Target, a NUDIX domain-containing protein from Pseudohoeflea: MNTETPRAVSAIVRRGEHYLLVLRANPPARNMYAFPGGRVDPNEDAKTAAMRELAEETGIIATEARAYATYDLTADRQADEPHYHLTVFEVTEPGTVEPVAMDDAAALGWFRISETGKLSMPASMHACFAKLAAGRV

Starting antibody Fv: VH: EVQLQESGPGLVQPSQSLSITCTVSGFSGKVSRDHWVRQSPGKGLEWLGVIYIYPYKSYNAAFISRLSISKDNSKSQVFFKMNSLQTNDTAIYFCVRSYRRDYNFAYWGQGTLVTVSA VL: DVLMTQTPLSLPVSLGDQASISCRSSQTLLDYEGNNMLEWYLQKPGQSPKLLIYKLSNRYSGVPDRFSGSGSGTDFTLKISRVEAADLGVYYCFQNVQSPWTFGGGTKLEIK

Co-folded model of the target and the binder:
């Protein structure tokens, strides 16, 4: 029985008050900022996928990840099609590696939450930053 | 000008291990995913597994108990090891490289025939 | 596993004919972004498979425009508008949305 719903993941990397975002080079989110991320490949759990995508896009090797938020990616889907999920993970990483834009990232940037309002980002990214802002007191 | 070439033993006895080395040249991408695929008369083309950036890999569940894939980027080599071979593991074994964002099998080696026979 | 069923198993043609090869999957091949993750490969005798079409209908670099891919739901078609000698061989469909990633059984395009 191999009817698992495909899933998406992303990784929050925070250093001080700054969050790492990648500028997407390719569709569907071309020229938008997002957390590093991608799809969960078959036979791979979501936590591992988030850490793998982070490494592939930036070179950062995380040591741990924990689920932070989930968003429904059913936009433009018919009512009878499978739901798709984005699970966003907060990662733990040494902070010693300078990230490098790799593969499908056109650029990298470190942004404070206050700076993200001017960025072109998917709706899920705006929602996630709103949650992060509410939680940081 | 991307080229992949498999180097393997040709003949293996039942219950022994198979090791194949794939040497890659001409690849210009920063990130790749390296797959192994085999082809046999009885089962056709079968995807066996993938190695991503170290240490991440994923295997076809039917082979996970006896398969190990690794790579050494400094030598531009990808390694395939499969234990406990039986005669029905006789096949042509291919290494295959893809760019991360393409997810497709763009670059294939020529394949190496492995015969499992007593 | 996602079963990929190809028909016909053998397709005899004359050079210059239009050819049509079918592939059916046992489930949807749509990924979370809505891409239809169906690919087509050609394997000529003594050679490794070569990518023709990815994401349902996109021709890979260097593939002539006489090749076209299409489909809806779980039914997929590769068309060759004018068969040339270089097009002969075995065509495979392939999915990479569900593990294990799986190939169809192949369709041999051969001279009549």
């Amino acid at each position: 029985m191999n009817t698992e719903t495909p899933r998406a993941v992303s990784a929050i990397v925070r250093r001080g008050e700054h969050y790492l975002l990648v500028l997407r080079a390719n569709p569907p989110a071309r020229n938008m900022y997002a957390f590093p991320g991608g799809r969960v490949d078959p036979n791979e759990d979501a936590k591992t996928a988030a850490m793998r995508e982070l490494a592939e896009e930036t070179g950062i090797i995380a040591t741990e990840a924990r689920a932070y938020a989930t968003y429904d990616l059913t936009a433009d889907r018919q009512a009878d099609e499978p739901h798709y999920h984005l699970t966003v993970f907060e990662v733990t990483e040494p902070g010693t590696v300078e990230p490098v834009a790799m593969d499908d990232a056109a650029a990298l940037g470190w942004f404070r939450i206050s700076e993200t309002g001017k960025l072109s980002m998917p709706a899920s990214m705006h929602a996630c930053f709103a949650k992060l802002a509410a939680g940081r007191v | 000008e991307v080229q992949l070439q498999e180097s393997g033993p040709g003949l293996v006895q039942p219950s022994q291990s198979l090791s194949i080395t794939c040497t890659v040249s001409g690849f210009s991408g920063k990130v790749s995913r390296d797959h192994w695929v085999r082809q046999s008369p009885g089962k056709g083309l079968e995807w066996l597994g993938v190695i991503y950036i170290y240490p991440y890999k994923s295997y076809n569940a039917a082979f996970i108990s006896r398969l190990s894939i690794s790579k050494d980027n400094s030598k531009s080599q990808v390694f395939f090891k499969m234990n406990s071979l039986q005669t029905n593991d006789t096949a042509i074994y291919f290494c295959v490289r893809s760019y991360r964002r393409d997810y497709n099998f763009a670059y294939w080696g020529q394949g190496t025939l492995v015969t499992v026979s007593a | 596993d996602v079963l990929m069923t190809q028909t016909p198993l053998s397709l005899p043609v004359s050079l210059g004919d239009q050819a049509s090869i079918s592939c059916r999957s046992s489930q949807t091949l749509l990924d979370y972004e809505g891409n239809n993750m169906l690919e087509w490969y050609l394997q000529k005798p003594g050679q490794s498979p070569k990518l023709l079409i990815y994401k349902l209908s996109n021709r890979y670099s260097g593939v002539p425009d006489r090749f076209s891919g299409s489909g809806s739901g779980t039914d997929f078609t590769l068309k060759i508008s004018r068969v040339e000698a270089a097009d002969l061989g075995v065509y495979y469909c392939f999915q990479n949305v569900q593990s294990p990633w799986t190939f169809g059984g192949g369709t041999k395009l051969e001279i009549k």

The site centred on an acidic helical stretch (Glu53, Glu56, Glu57), flanked by loops carrying Asp41, Pro42 and Asn43, and Asp103 and Asp104. The heavy chain (HC) met these carboxylates with HC Arg33 and HC Arg100, while the light chain (LC) lay over Pro6, Arg39, Pro42 and Tyr84. Numbering is sequential along each chain, and residues without a chain label belong to the target.

All structures and binding outcomes here were computed, not measured. Each mutant was built on, and compared with, the best design so far, called the reference.

## Mutant 1: CDR-H2 and CDR-L1

Relative to the starting reference, HC Tyr52Asp + LC Asp31Val greatly weakened the predicted association. HC Tyr52 had hydrogen-bonded to Asp41 and rested against Arg52 and Glu56, whereas LC Asp31 only grazed Arg39 and Tyr84. The mutant could not be placed reliably, but replacing a ring with a carboxylate near Asp41 and Glu56 plausibly cost packing and added repulsion.

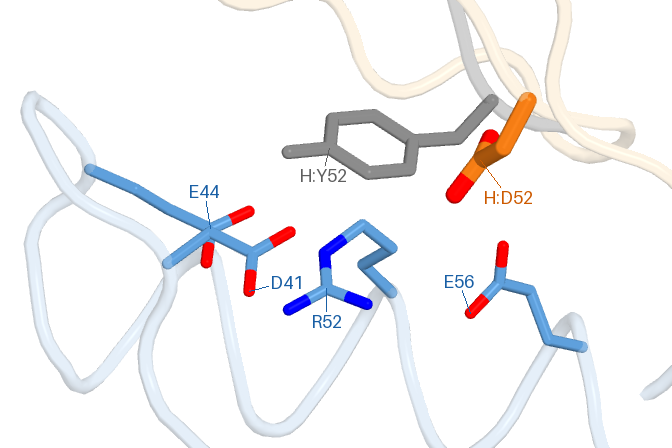
HC Tyr52Asp laid onto the earlier pose near Asp41, Arg52 and Glu56, with the old side chain gray, the new one orange and target residues blue. The close-ups each come from a single predicted structure, whose polar contacts are dashed; the discussion ignores those that don't recur across predictions.

## Mutant 2: CDR-H2 and CDR-L1

Following HC Tyr52Phe + LC Tyr32Trp, the modelled complex was much less stable. The phenylalanine kept the ring contacts but lacked the hydroxyl that bonded to Asp41. The tryptophan reached Pro28 while giving up Gly38 and Leu73, and LC Asp31 gained a salt bridge to Arg39. The missing hydroxyl, the bulkier indole or both could have been responsible.

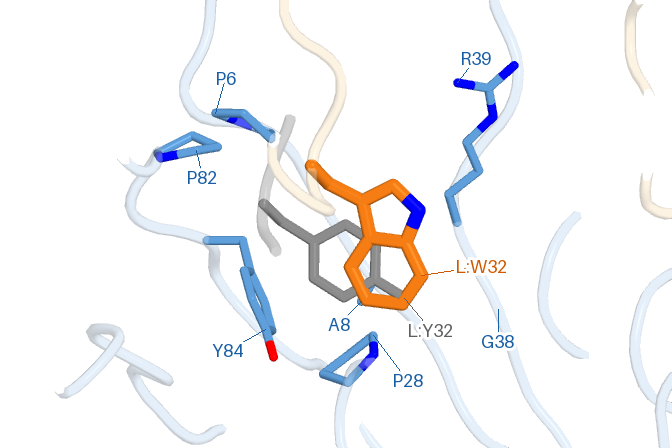
LC Tyr32Trp with Pro6, Ala8, Pro28, Gly38, Arg39 and Tyr84.

## Mutant 3: CDR-L1

LC Leu30Phe + LC Glu33Trp showed no real change in predicted affinity. LC position 30 lost its backbone hydrogen bond to Tyr84, and the phenylalanine merely brushed Pro6, Glu81 and Pro82. The tryptophan kept the Pro28 contact and added Arg24. Larger rings here brought no net benefit, and the starting design remained the reference.

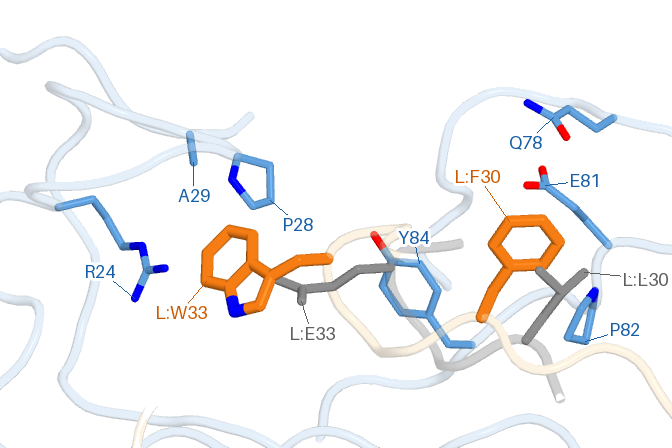
LC Glu33Trp and LC Leu30Phe near Arg24, Pro28, Glu81, Pro82 and Tyr84.

## Mutant 4: CDR-L3

LC Gln98Arg + LC Trp101Arg was predicted to bind better than the reference. LC Trp101 had simply leaned on Pro42; the arginine kept that contact and added a salt bridge to Asp41. LC position 98 stayed marginal, and LC Ser99 gained a hydrogen bond to Asn43. The new charge pair seemed the likeliest explanation, though it was not isolated. Both substitutions were carried forward.

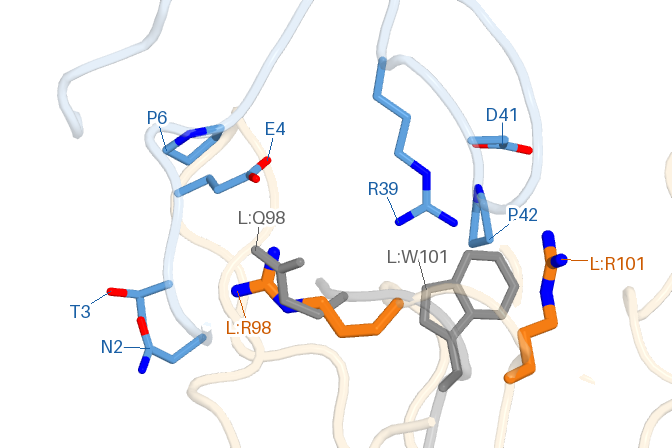
LC Trp101Arg and LC Gln98Arg with Asn2, Glu4, Asp41 and Pro42.

## Mutant 5: CDR-H2 and CDR-L1

Against the new reference, HC Tyr52Ser + LC Tyr32Trp sharply weakened the computed association, and no dependable pose emerged. Serine has a hydroxyl but is probably too short to reach Asp41 or cover Arg52 as tyrosine did. Because the same tryptophan appeared in mutant 2, the two positions still could not be separated.

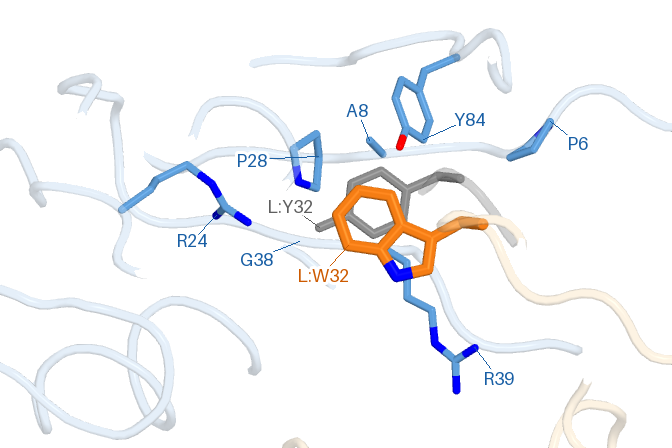
LC Tyr32Trp near Pro6, Ala8, Arg39 and Tyr84.

## Mutant 6: CDR-H3 and CDR-L1

After HC Arg100Lys + LC Tyr32Asn, the complex was predicted to be less stable. HC Arg100 had engaged Glu53, Glu56, Glu57, Asp103, Asp104 and the Gly37 backbone. Lysine lost Glu57, Asp104 and Gly37 and sat near the like-charged Arg52, suggesting that the broad guanidinium mattered beyond its charge. The asparagine retained only Pro6 from the tyrosine's patch, and HC Arg33 lost its salt bridge to Glu53.

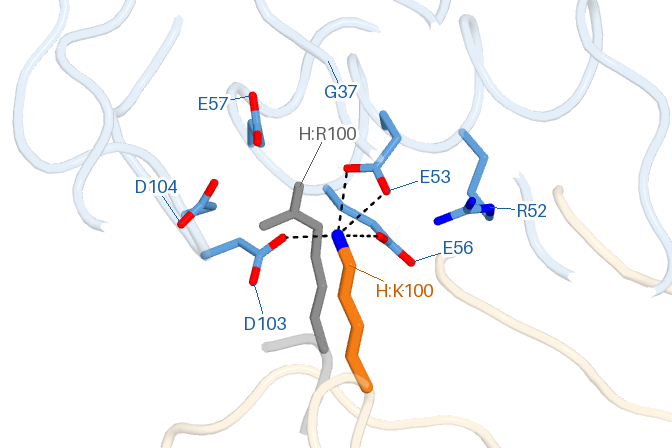
HC Arg100Lys among Gly37, Arg52, Glu53, Glu56, Glu57, Asp103 and Asp104.

## Mutant 7: CDR-H2 and CDR-L3

HC Tyr54Glu + LC Pro100Ser gave a gain in predicted affinity. HC position 54 only skimmed Ile61 before and after. LC Pro100 had made no lasting contact, whereas serine hydrogen-bonded to Asn43, although LC Ser99 lost its own bond there. LC Arg101 also gained a hydrogen bond to the Pro42 backbone, and HC Arg101 one to Asn26, while HC Arg100 let go of Asp104. Removing proline may have let CDR-L3 settle better. This mutant became the reference.

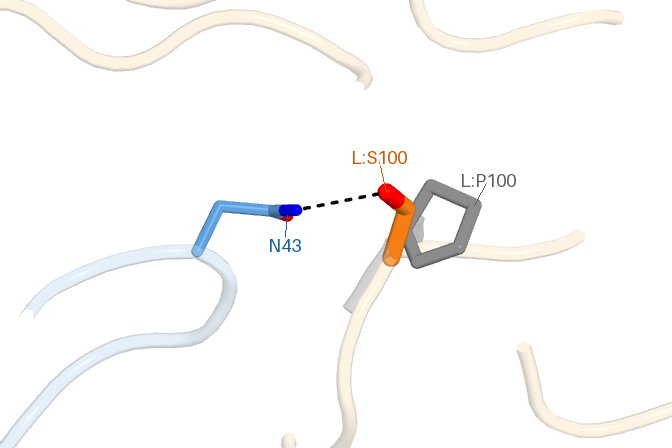
LC Pro100Ser beside Asn43.

## Mutant 8: CDR-H2 and CDR-L3

HC Tyr59Leu + LC Val97His was likely a poorer binder than the reference, as modelled. Both positions were marginal before and after, near Asn43 and Pro42 respectively. However, the hydrogen bonds from the LC Asn96 backbone to Arg39 and from LC Arg101 to the Pro42 backbone disappeared, so the larger histidine may have disturbed its loop.

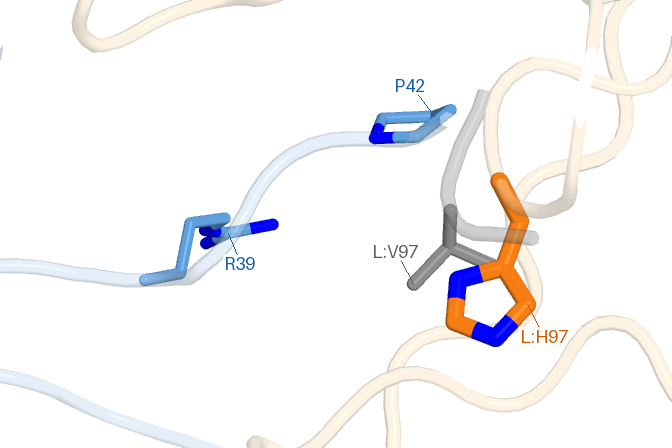
LC Val97His near Arg39 and Pro42.

## Mutant 9: CDR-L1 and CDR-L3

LC Tyr32Thr + LC Ser100Leu left the predicted association essentially unaltered. Threonine kept Pro6 and Tyr84 and added Arg7, but lost Ala8, Gly38 and Arg39. Leucine gave up the Asn43 hydrogen bond, while LC Ser99 made new ones to Glu4 and the Asn43 backbone, perhaps compensating. Neither the ring nor the serine appeared indispensable, and the reference stood.

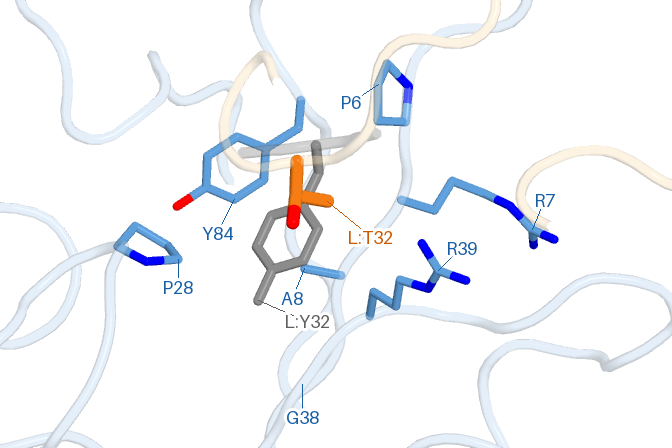
LC Tyr32Thr with Pro6, Arg7, Ala8, Gly38, Arg39 and Tyr84.

## Mutant 10: CDR-H1 and CDR-L3

With HC Val31Ala + LC Arg98His, the computed complex was less stable. The valine had touched Glu56, Met102 and Asp103, but alanine reached only Asp103. Histidine still lay against Glu4, though with less positive charge to offer it. HC Arg101 also lost Asn26, and LC Arg101 its bond to the Pro42 backbone. Either reduced packing or reduced charge could explain the result.

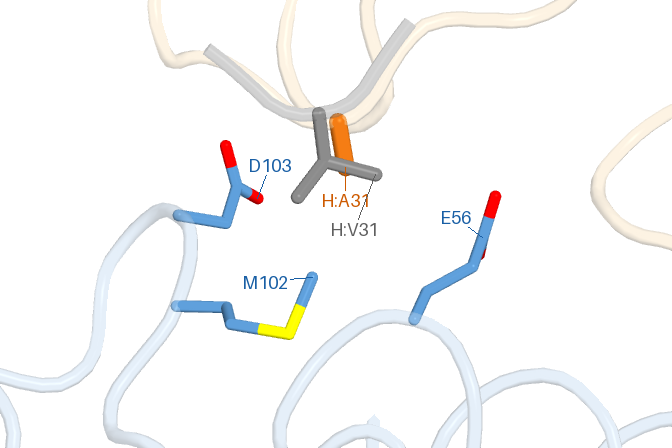
HC Val31Ala with Glu56, Met102 and Asp103.

## Mutant 11: CDR-L3

LC Ser100Pro + LC Arg101Trp, which restored both starting residues, showed a loss in predicted affinity. The Asn43 hydrogen bond, the Asp41 salt bridge and the bond to the Pro42 backbone all went, and a new hydrogen bond from HC Tyr103 to Asp41 did not make up for them. Since leucine had been tolerated at LC position 100, I would suspect the lost arginine or the rigid proline more than the missing serine hydroxyl.

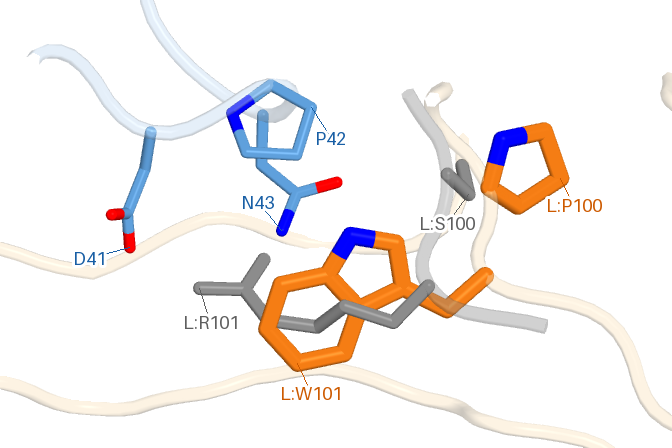
LC Arg101Trp and LC Ser100Pro beside Asp41, Pro42 and Asn43.

## Mutant 12: CDR-H2 and CDR-L1

HC Ile53Tyr + LC Glu33Leu was expected to bind about as well as the reference. The tyrosine spread from Ala55 onto Glu56, Gly59, Ile61 and Met102, while leucine met Pro28 as glutamate had. The contacts do not explain why the wider footprint brought no gain, and neither substitution was kept.

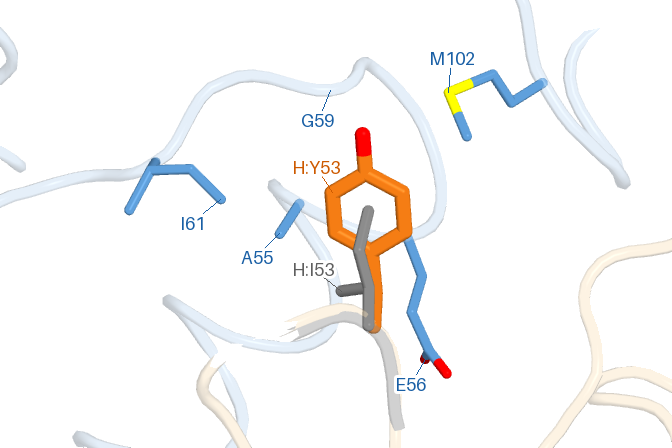
HC Ile53Tyr with Ala55, Glu56, Gly59, Ile61 and Met102.

## Mutant 13: CDR-H2 and CDR-L3

Relative to the reference, HC Tyr52Glu + LC Ser99Trp severely weakened the predicted association, leaving the binding geometry uncertain. Glutamate removed the ring and the hydrogen-bond donor for Asp41, and presumably put like charges together. Tryptophan may also have crowded the spot where LC Ser99 had bonded to the Asn43 backbone.

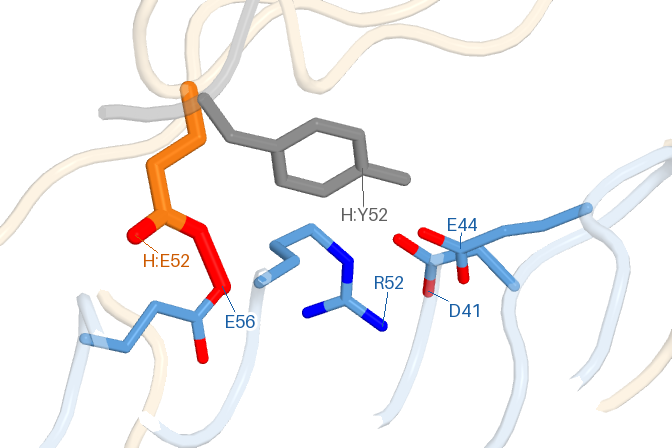
HC Tyr52Glu near Asp41, Glu44, Arg52 and Glu56.

## Mutant 14: CDR-H3 and CDR-L3

Following HC Tyr103Arg + LC Val97Leu, the modelled complex was less stable. The arginine traded the tyrosine's contact with Arg39 for a salt bridge to Asp41, which HC Arg33 and LC Arg101 already served, so it may have added little. Leucine remained marginal at Pro42, but LC Tyr32 lost Ala8 and Gly38, and HC Ser58 its bond to the Asn43 backbone. As in mutant 8, enlarging LC Val97 may have unsettled its neighbours.

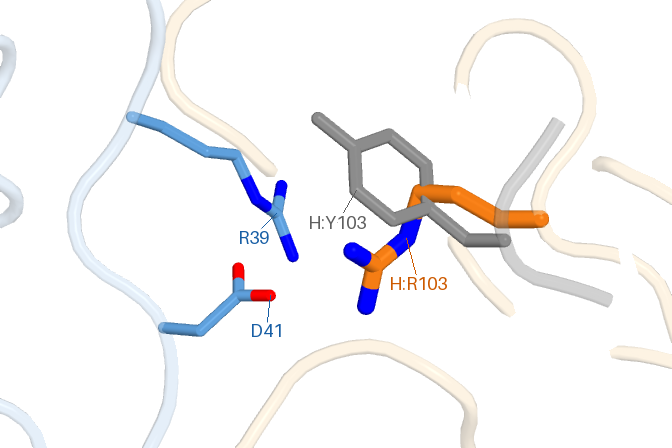
HC Tyr103Arg with Arg39 and Asp41.

## Mutant 15: CDR-H3 and CDR-L1

HC Arg101Asn + LC Gln27His produced no appreciable change in predicted affinity. The asparagine exchanged a hydrogen bond to Asn26 for bonds to Asp103 and Asp104. Histidine replaced the glutamine's bond to Thr3 with one to the Asn2 backbone and lay against Glu4. These looked like even trades, and the reference was retained.

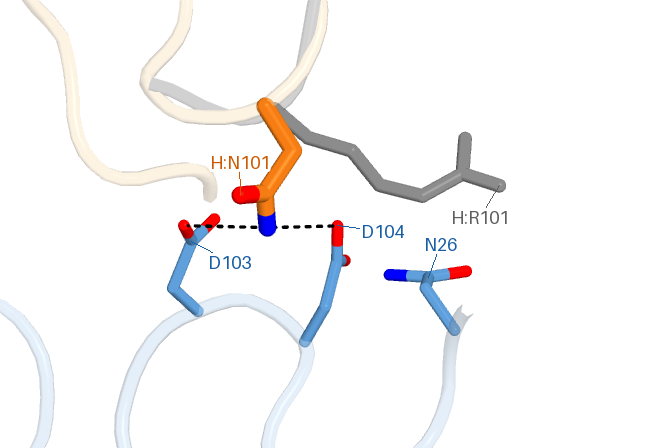
HC Arg101Asn with Asn26, Asp103 and Asp104.

## The resulting design and what the target favours

The best design was mutant 7, carrying HC Tyr54Glu + LC Gln98Arg + LC Pro100Ser + LC Trp101Arg. It had a confidently modelled interface and was predicted to bind far better than the starting antibody.

Its sequence: VH: EVQLQESGPGLVQPSQSLSITCTVSGFSGKVSRDHWVRQSPGKGLEWLGVIYIEPYKSYNAAFISRLSISKDNSKSQVFFKMNSLQTNDTAIYFCVRSYRRDYNFAYWGQGTLVTVSA VL: DVLMTQTPLSLPVSLGDQASISCRSSQTLLDYEGNNMLEWYLQKPGQSPKLLIYKLSNRYSGVPDRFSGSGSGTDFTLKISRVEAADLGVYYCFQNVRSSRTFGGGTKLEIK

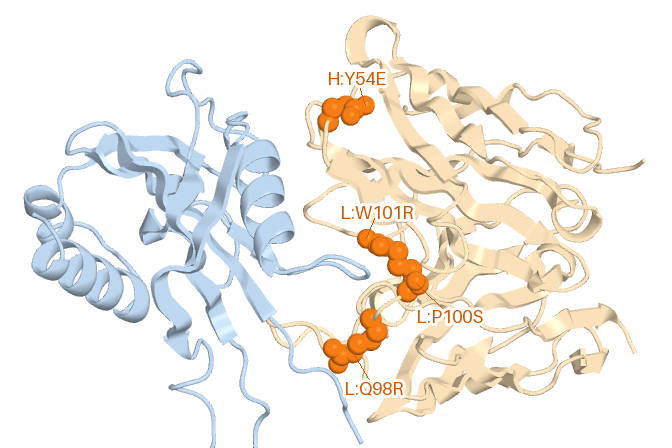
The whole final complex, with the target pale blue, the binder pale orange and side chains that differ from the start as orange spheres.

Because substitutions came in pairs, preferences at single positions remain inferences. The predictions favoured arginines placed against the target's carboxylates: HC Arg100 in the cluster of Glu53, Glu56, Glu57 and Asp103, and LC Arg101 at Asp41 and Pro42. HC Arg33 bridged both regions but was never varied. They also favoured tyrosine at HC position 52, with its ring against Arg52 and its hydroxyl at Asp41; every mutant that replaced it was predicted to bind far worse.

Around that core, the models preferred valine at HC position 31 and LC position 97, tyrosine at HC position 103 against Arg39, arginine at LC position 98, and a non-proline residue at LC position 100. HC positions 53 and 101 and LC positions 27, 30 and 33 appeared permissive, and LC position 32 accepted threonine as well as tyrosine. The predictions argued against acids at HC position 52, lysine at HC position 100, tryptophan or asparagine at LC position 32, extra bulk at LC positions 97 and 99, and adding yet another arginine at Asp41 at the expense of existing packing.